User: The target is a DNA-binding transcriptional regulator of the ArsR family, from Alphaproteobacteria.

Target sequence: MFNIADSAALLDAMSNPTRLTILRLLSQGEVRVGELNEAIGMTQSALSQHLSKLRSRNLVQTRRDAQSIYYRCESAAVLAMLATLHELFAFPAL

Starting minibinder: MTLEEVKELSEVAFDHVLETEEKLERAKKNGDSKEEIAEISSNLIYAKKIFEAIEYKLKRMEQ

The two are predicted to dock like this:
């Protein structure tokens, strides 16, 4: 049931300030990719690399609506970890 | 998550911290760019924060 390889992938994906910020924003609701780019303030290429890593690990999902791509996070493990990090380190609220 | 699952996650998280520390030392030894060393160092800081969060959760579950 609990897979060590999946746990290691989760921890690797979350052990990065940019990816944690992305996940925190997505924990608040679905976000259009252009809005993520604006909020994070990095190049589209750099953001795409981080999003690709999160997507390949199934930590975020996408939805296409016309020519817009939206990201969301439905991972209970990610959401639980973010809540605990907030409690301990006063990261922005979920 | 069950108590057993959180205990296992804690062990994996601890191992991940050690692996990231080793990666950082290898990058310094190999003379990798300052940018790459800074990224690994930042990832290590966050790996430690995540491990600490898991330990905090485990402690609360055991009470």
């Amino acid at each position: 049931m609990f897979n060590i390889a999946d746990s290691a992938a989760l921890l690797d994906a979350m052990s990065n300030p940019t990816r944690l910020t992305i996940l925190r924003l997505l924990s608040q609701g679905e976000v259009r990719v252009g809005e993520l780019n604006e909020a994070i303030g990095m190049t589209q290429s750099a953001l795409s690399q981080h999003l690709s890593k999160l997507r390949s690990r199934n930590l975020v999902q996408t939805r296409r609506d016309a020519q817009s791509i939206y990201y969301r996070c439905e991972s209970a493990a990610v959401l639980a970890m973010l809540a605990t990090l907030h409690e301990l380190f006063a990261f922005p609220a979920l | 998550m069950t108590l057993e699952e959180v205990k296992e996650l804690s062990e994996v998280a601890f191992d991940h911290v050690l692996e990231t520390e080793e990666k950082l030392e290898r990058a310094k030894k190999n003379g990798d760019s300052k940018e790459e060393i800074a990224e690994i160092s930042s990832n290590l800081i966050y790996a430690k924060k995540i491990f600490e969060a898991i330990e905090y959760k485990l402690k609360r579950m055991e009470q």

How does this binder sit?

Model: Its first helix lays E5, E8, L9, V12, A13 and H16 along the target's F2 to D12 stretch. Its second runs from target S15 and P17 across M81, L85 and F89 to E87. All structures and effects here come from computation, not from experiment.

User: The first round swaps E5→M, H16→R and S42→I. What happens?

Model: E5 touches target F2, H16 lies against L11 and D12, and S42 grazes P17. Predicted affinity is much lower. M5 keeps F2 and I42 meets P17, while R16 forms a salt bridge with D12 but leaves L11, as does binder A13. Uncovering that leucine may contribute.

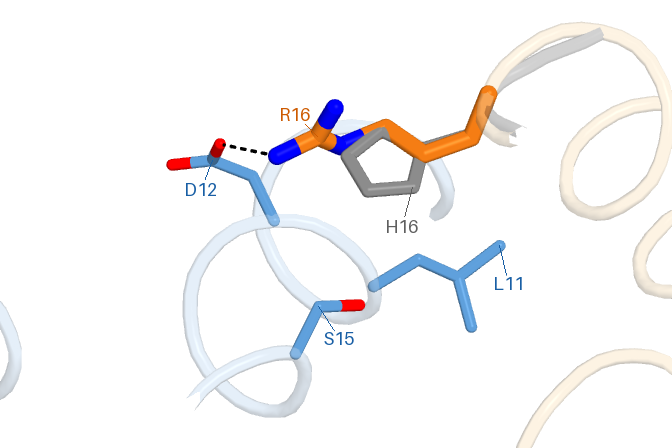
H16→R beside target L11, D12 and S15, with the old side chain gray, the new orange and the target blue. In every panel, a dashed line is a polar contact in that particular model; some don't hold up in repeat predictions, and the text doesn't count them.

User: What about E5→K with Y46→T?

Model: E5 rests on target F2, and Y46 covers S15, P17, L20 and F91. Predicted affinity is essentially unchanged, so the start remains the current lead. K5 adds a hydrogen bond to F2's backbone, and T46 touches target S15 and N16. The ring seems dispensable, unless K5 compensates.

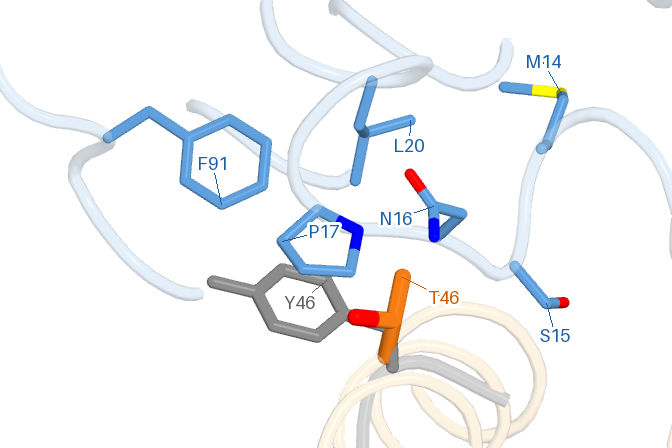
Y46→T near target S15, P17, L20 and F91.

User: And A47→N, I54→W and Y56→I?

Model: A47 brushes target S15, I54 contacts M81, and Y56 meets L88 and hydrogen-bonds to E87. This gives much lower predicted affinity. No reliable binding arrangement emerges, so crowding by tryptophan is only a guess.

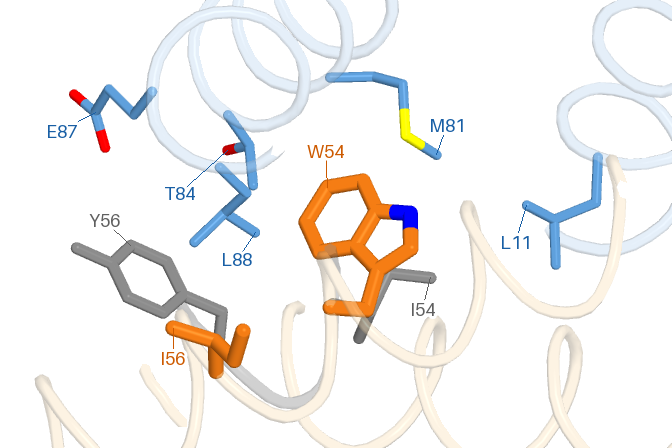
Y56→I and I54→W with target M81, E87 and L88.

User: How do Y46→R and I54→M fare?

Model: Y46 occupies the target's P17 and L20 patch, and I54 touches M81. Predicted affinity is far lower. The binder cannot be placed with confidence, though a charge may suit that largely nonpolar patch poorly.

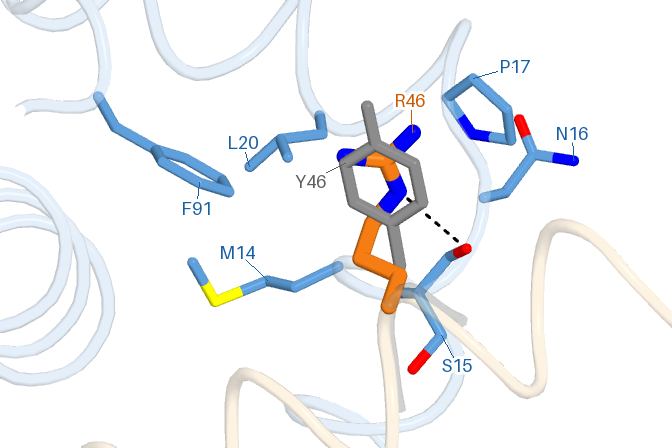
Y46→R with target S15, P17 and L20.

User: What do A13→G and K49→M do?

Model: A13 sits against target L11, and K49 against F89. Predicted affinity is higher, and both swaps enter the current lead. G13 hardly reaches L11, while M49 spans L85 and F89. Methionine plausibly suits these greasy neighbours better than lysine, but neither swap is tested alone.

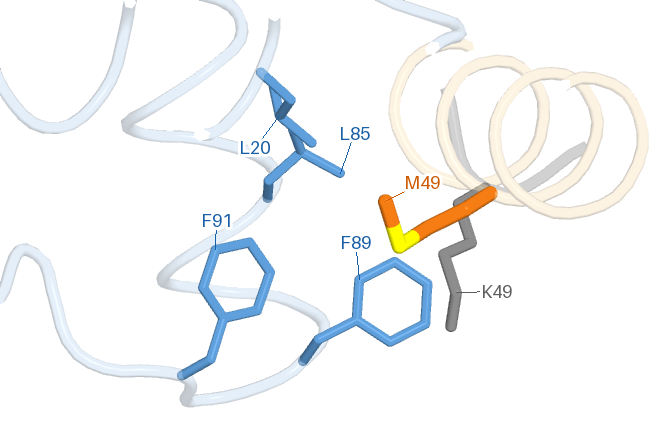
K49→M beside target L85, F89 and F91.

User: How about V12→I and N43→S?

Model: V12 nestles among target S7, A8 and L11, and N43 hydrogen-bonds to target N16. The pair has much lower predicted affinity. I12 additionally reaches I4, but S43 loses the bond and only skims S15. Serine may be too short, or isoleucine too bulky.

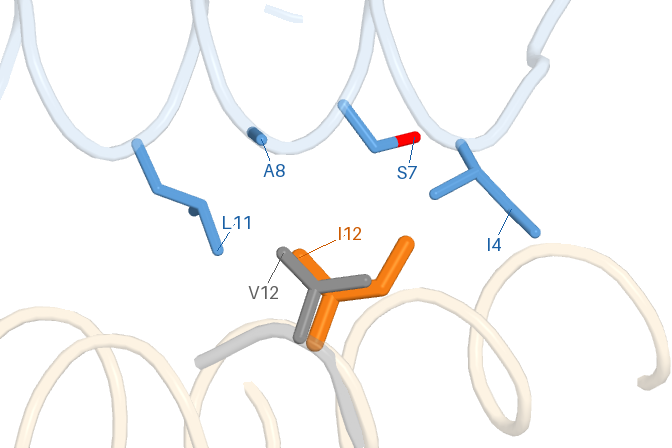
V12→I among target I4, S7, A8 and L11.

User: What follows from E5→P, I50→K and E52→F?

Model: E5 contacts target F2, I50 sits against M14 and L85, and E52 grazes L88 and F89. Predicted affinity falls far lower, with no dependable model of the complex. Burying lysine or putting proline in a helix could each be responsible.

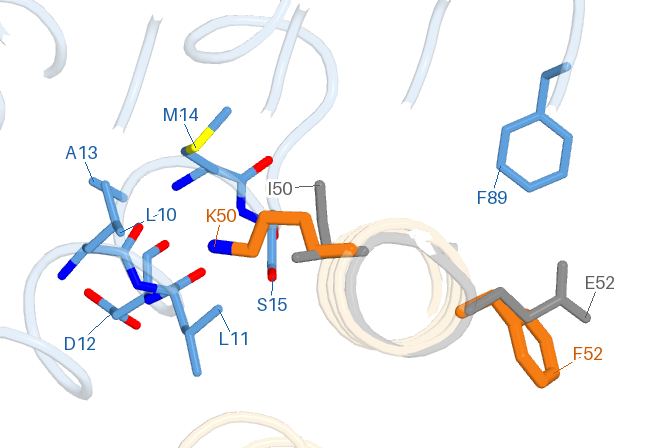
I50→K and E52→F, overlaid on the earlier design's pose, near target L11, M14 and F89.

User: And E8→Y with Y46→L?

Model: E8 hydrogen-bonds to the backbone of target I4, and Y46 now covers target S15, N16, P17 and L20. Predicted affinity is lower. L46 keeps those partners, while Y8 touches F2 and I4 without the bond. Binder M49 also loses target L85, but the contacts single out no cause.

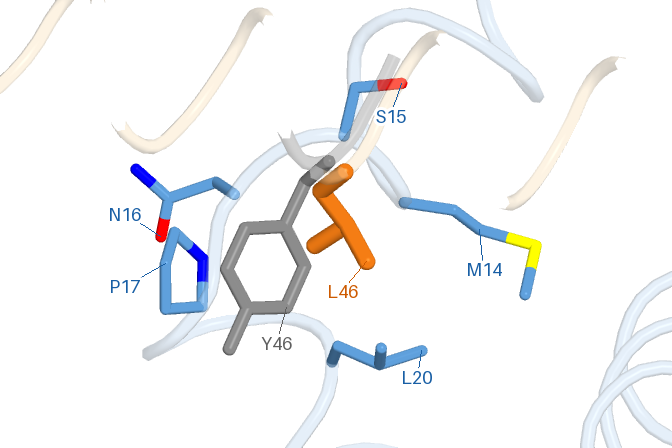
Y46→L against target S15, N16, P17 and L20.

User: What about E5→R, E39→W and Y56→F?

Model: E5 touches target F2, E39 skims target N16, and Y56 hydrogen-bonds to E87. The result is much lower predicted affinity. R5 and W39 find no new partners, and F56 touches E87 and L88 without the bond. Packing lost elsewhere, including binder H16 on target L11, may matter too.

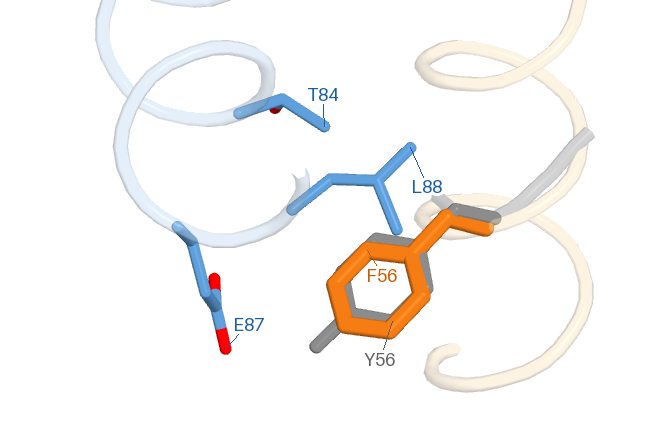
Y56→F beside target T84, E87 and L88.

User: How does a round with E8→W and H16→R go?

Model: E8 holds target I4's backbone, and H16 contacts L11 and D12. Predicted affinity ends up much lower. W8 touches I4 without a hydrogen bond, and R16 again gives up L11 while pairing with D12, suggesting a poor trade.

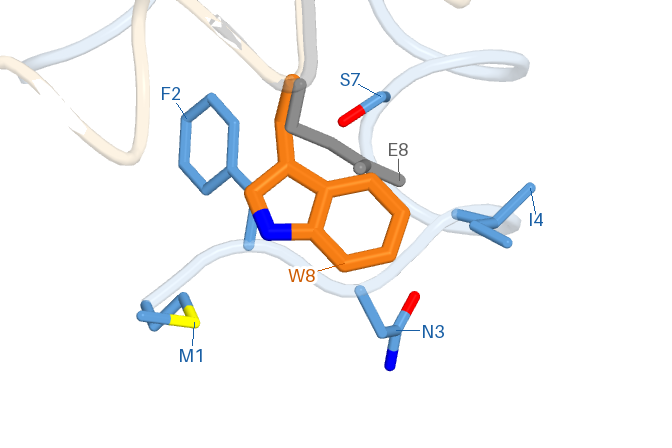
E8→W near target F2, I4 and S7.

User: And H16→N with I54→L?

Model: H16 lies on target L11 and D12, and I54 on M81. These swaps give higher predicted affinity and join the current lead. Binder N16 keeps L11 and hydrogen-bonds to target S15, L54 retains M81, and binder A53 gains target L88. The compact amide may help by adding a polar contact without uncovering the leucine.

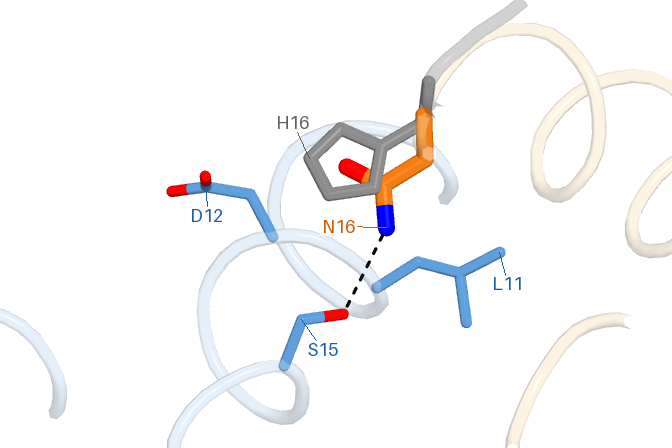
H16→N beside target L11, D12 and S15.

User: What comes of S42→F and K57→N?

Model: S42 touches target P17, while K57 rests on T84 and forms a salt bridge with E87. Predicted affinity is far lower. F42 still meets only P17, and N57 hydrogen-bonds to T84 but loses E87. The missing charge pair is a plausible cost.

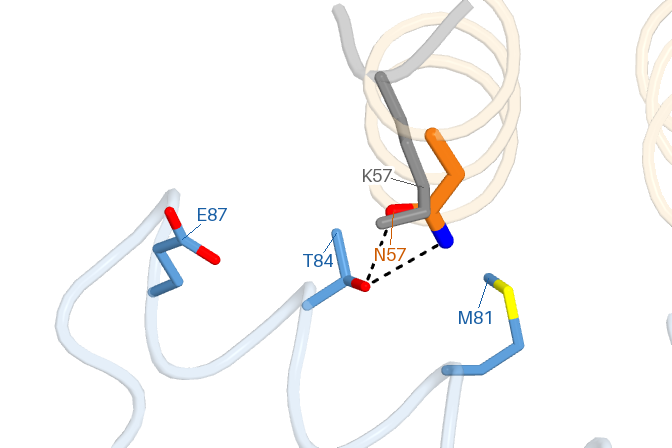
K57→N near target M81, T84 and E87.

User: How about E8→W, M49→F and A53→K?

Model: E8 bonds to target I4, M49 touches F89, and A53 fits against T84, L85 and L88. Together they leave predicted affinity much lower. W8 keeps the backbone bond and adds one to S7, F49 shifts to L85, F91 and P92, and K53 meets L85 and F89. Lysine probably fits poorly in alanine's snug site.

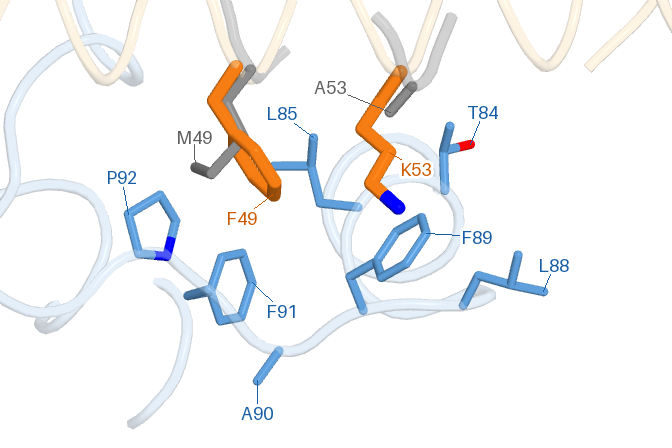
A53→K and M49→F among target L85, L88, F89 and F91.

User: And M1→I, Y46→G and L54→V?

Model: Binder M1 touches target F2 and A80, Y46 covers the P17 patch, and L54 meets M81. Predicted affinity comes out far lower. I1 contacts target A77 and A80, while G46 scarcely reaches S15 and V54 only grazes M81. The smaller side chains likely leave gaps.

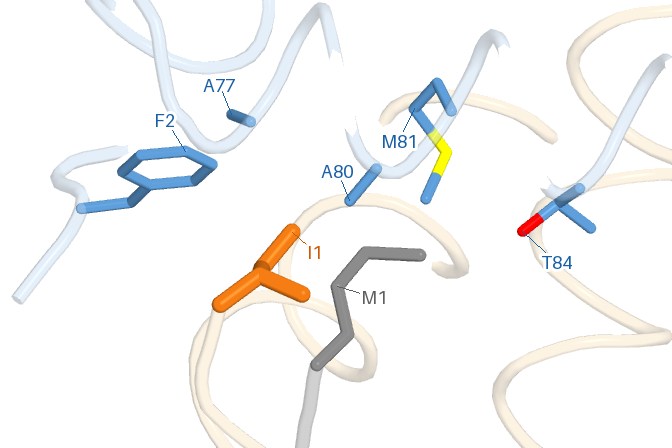
M1→I near target F2, A77 and A80.

User: What do E8→F, Y46→L and Y56→H do?

Model: E8 bonds to target I4, Y46 covers the P17 patch, and Y56 now rests on L88 alone. Predicted affinity is higher, making this the current lead. F8 spreads over target F2, N3 and I4, while L46 and H56 keep their predecessors' partners. Phenylalanine may suit that mostly hydrophobic stretch, although the similar E8→Y and Y46→L pair lost ground in an earlier lead, so credit stays with the combination.

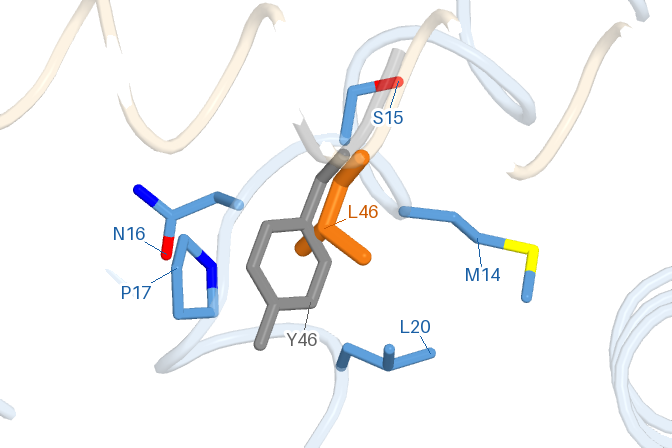
Y46→L beside target S15, N16, P17 and L20.

User: What about E39→Q, N43→S and K57→N?

Model: E39 and N43 both hydrogen-bond to target N16, and K57 pairs with E87. This round has much lower predicted affinity. Q39 makes no lasting contact, S43 bonds to target S15's backbone, and N57 to T84. These bonds apparently cannot replace those lost.

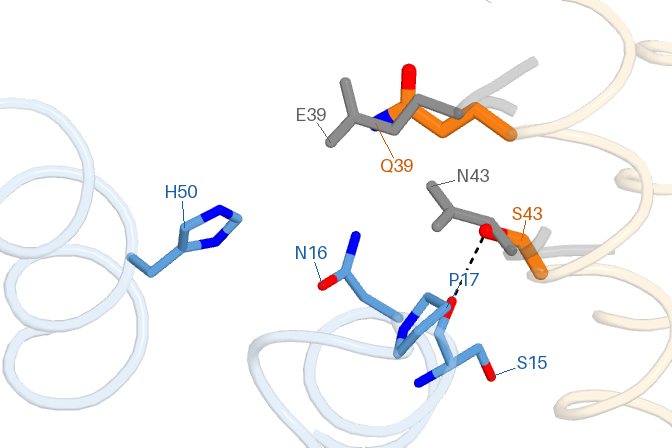
N43→S and E39→Q near target S15, N16, P17 and H50.

User: Which design is best overall?

Model: The one carrying E8→F, A13→G, H16→N, Y46→L, K49→M, I54→L and Y56→H, whose predicted affinity is much higher than the start's and whose interface is confidently modelled.

Final sequence: MTLEEVKFLSEVGFDNVLETEEKLERAKKNGDSKEEIAEISSNLILAKMIFEALEHKLKRMEQ

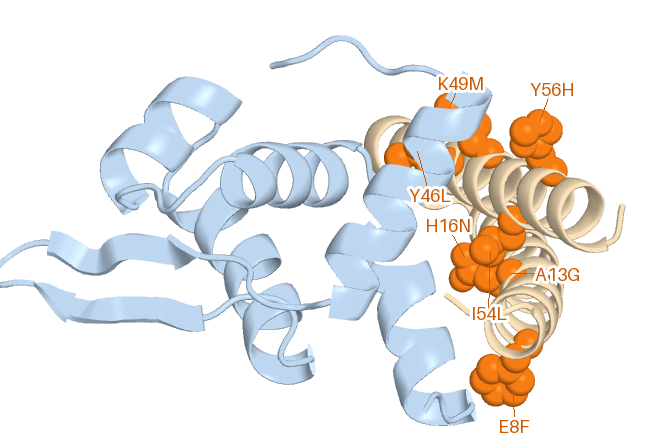
The final complex, with the target pale blue, the binder pale orange and side chains that differ from the start as orange spheres.

User: What does this target want from a binder?

Model: The predictions favor a hydrophobic core of well-matched sizes: binder F8 and V12 along target F2 to L11, L46 on P17 and L20, and M49, I50, a small A53 and L54 across M14 and the M81 to F91 surface. Around it they favor polar partners: binder N16 for target S15, E39 and N43 for target N16, and positive K57 and R60 for target E87.

They disfavor designs with arginine at binder position 16 or 46, lysine at 50 or 53, tryptophan at 8, glycine at 46, serine at 43 or asparagine at 57. Because every swap comes with others, each of these preferences remains an inference.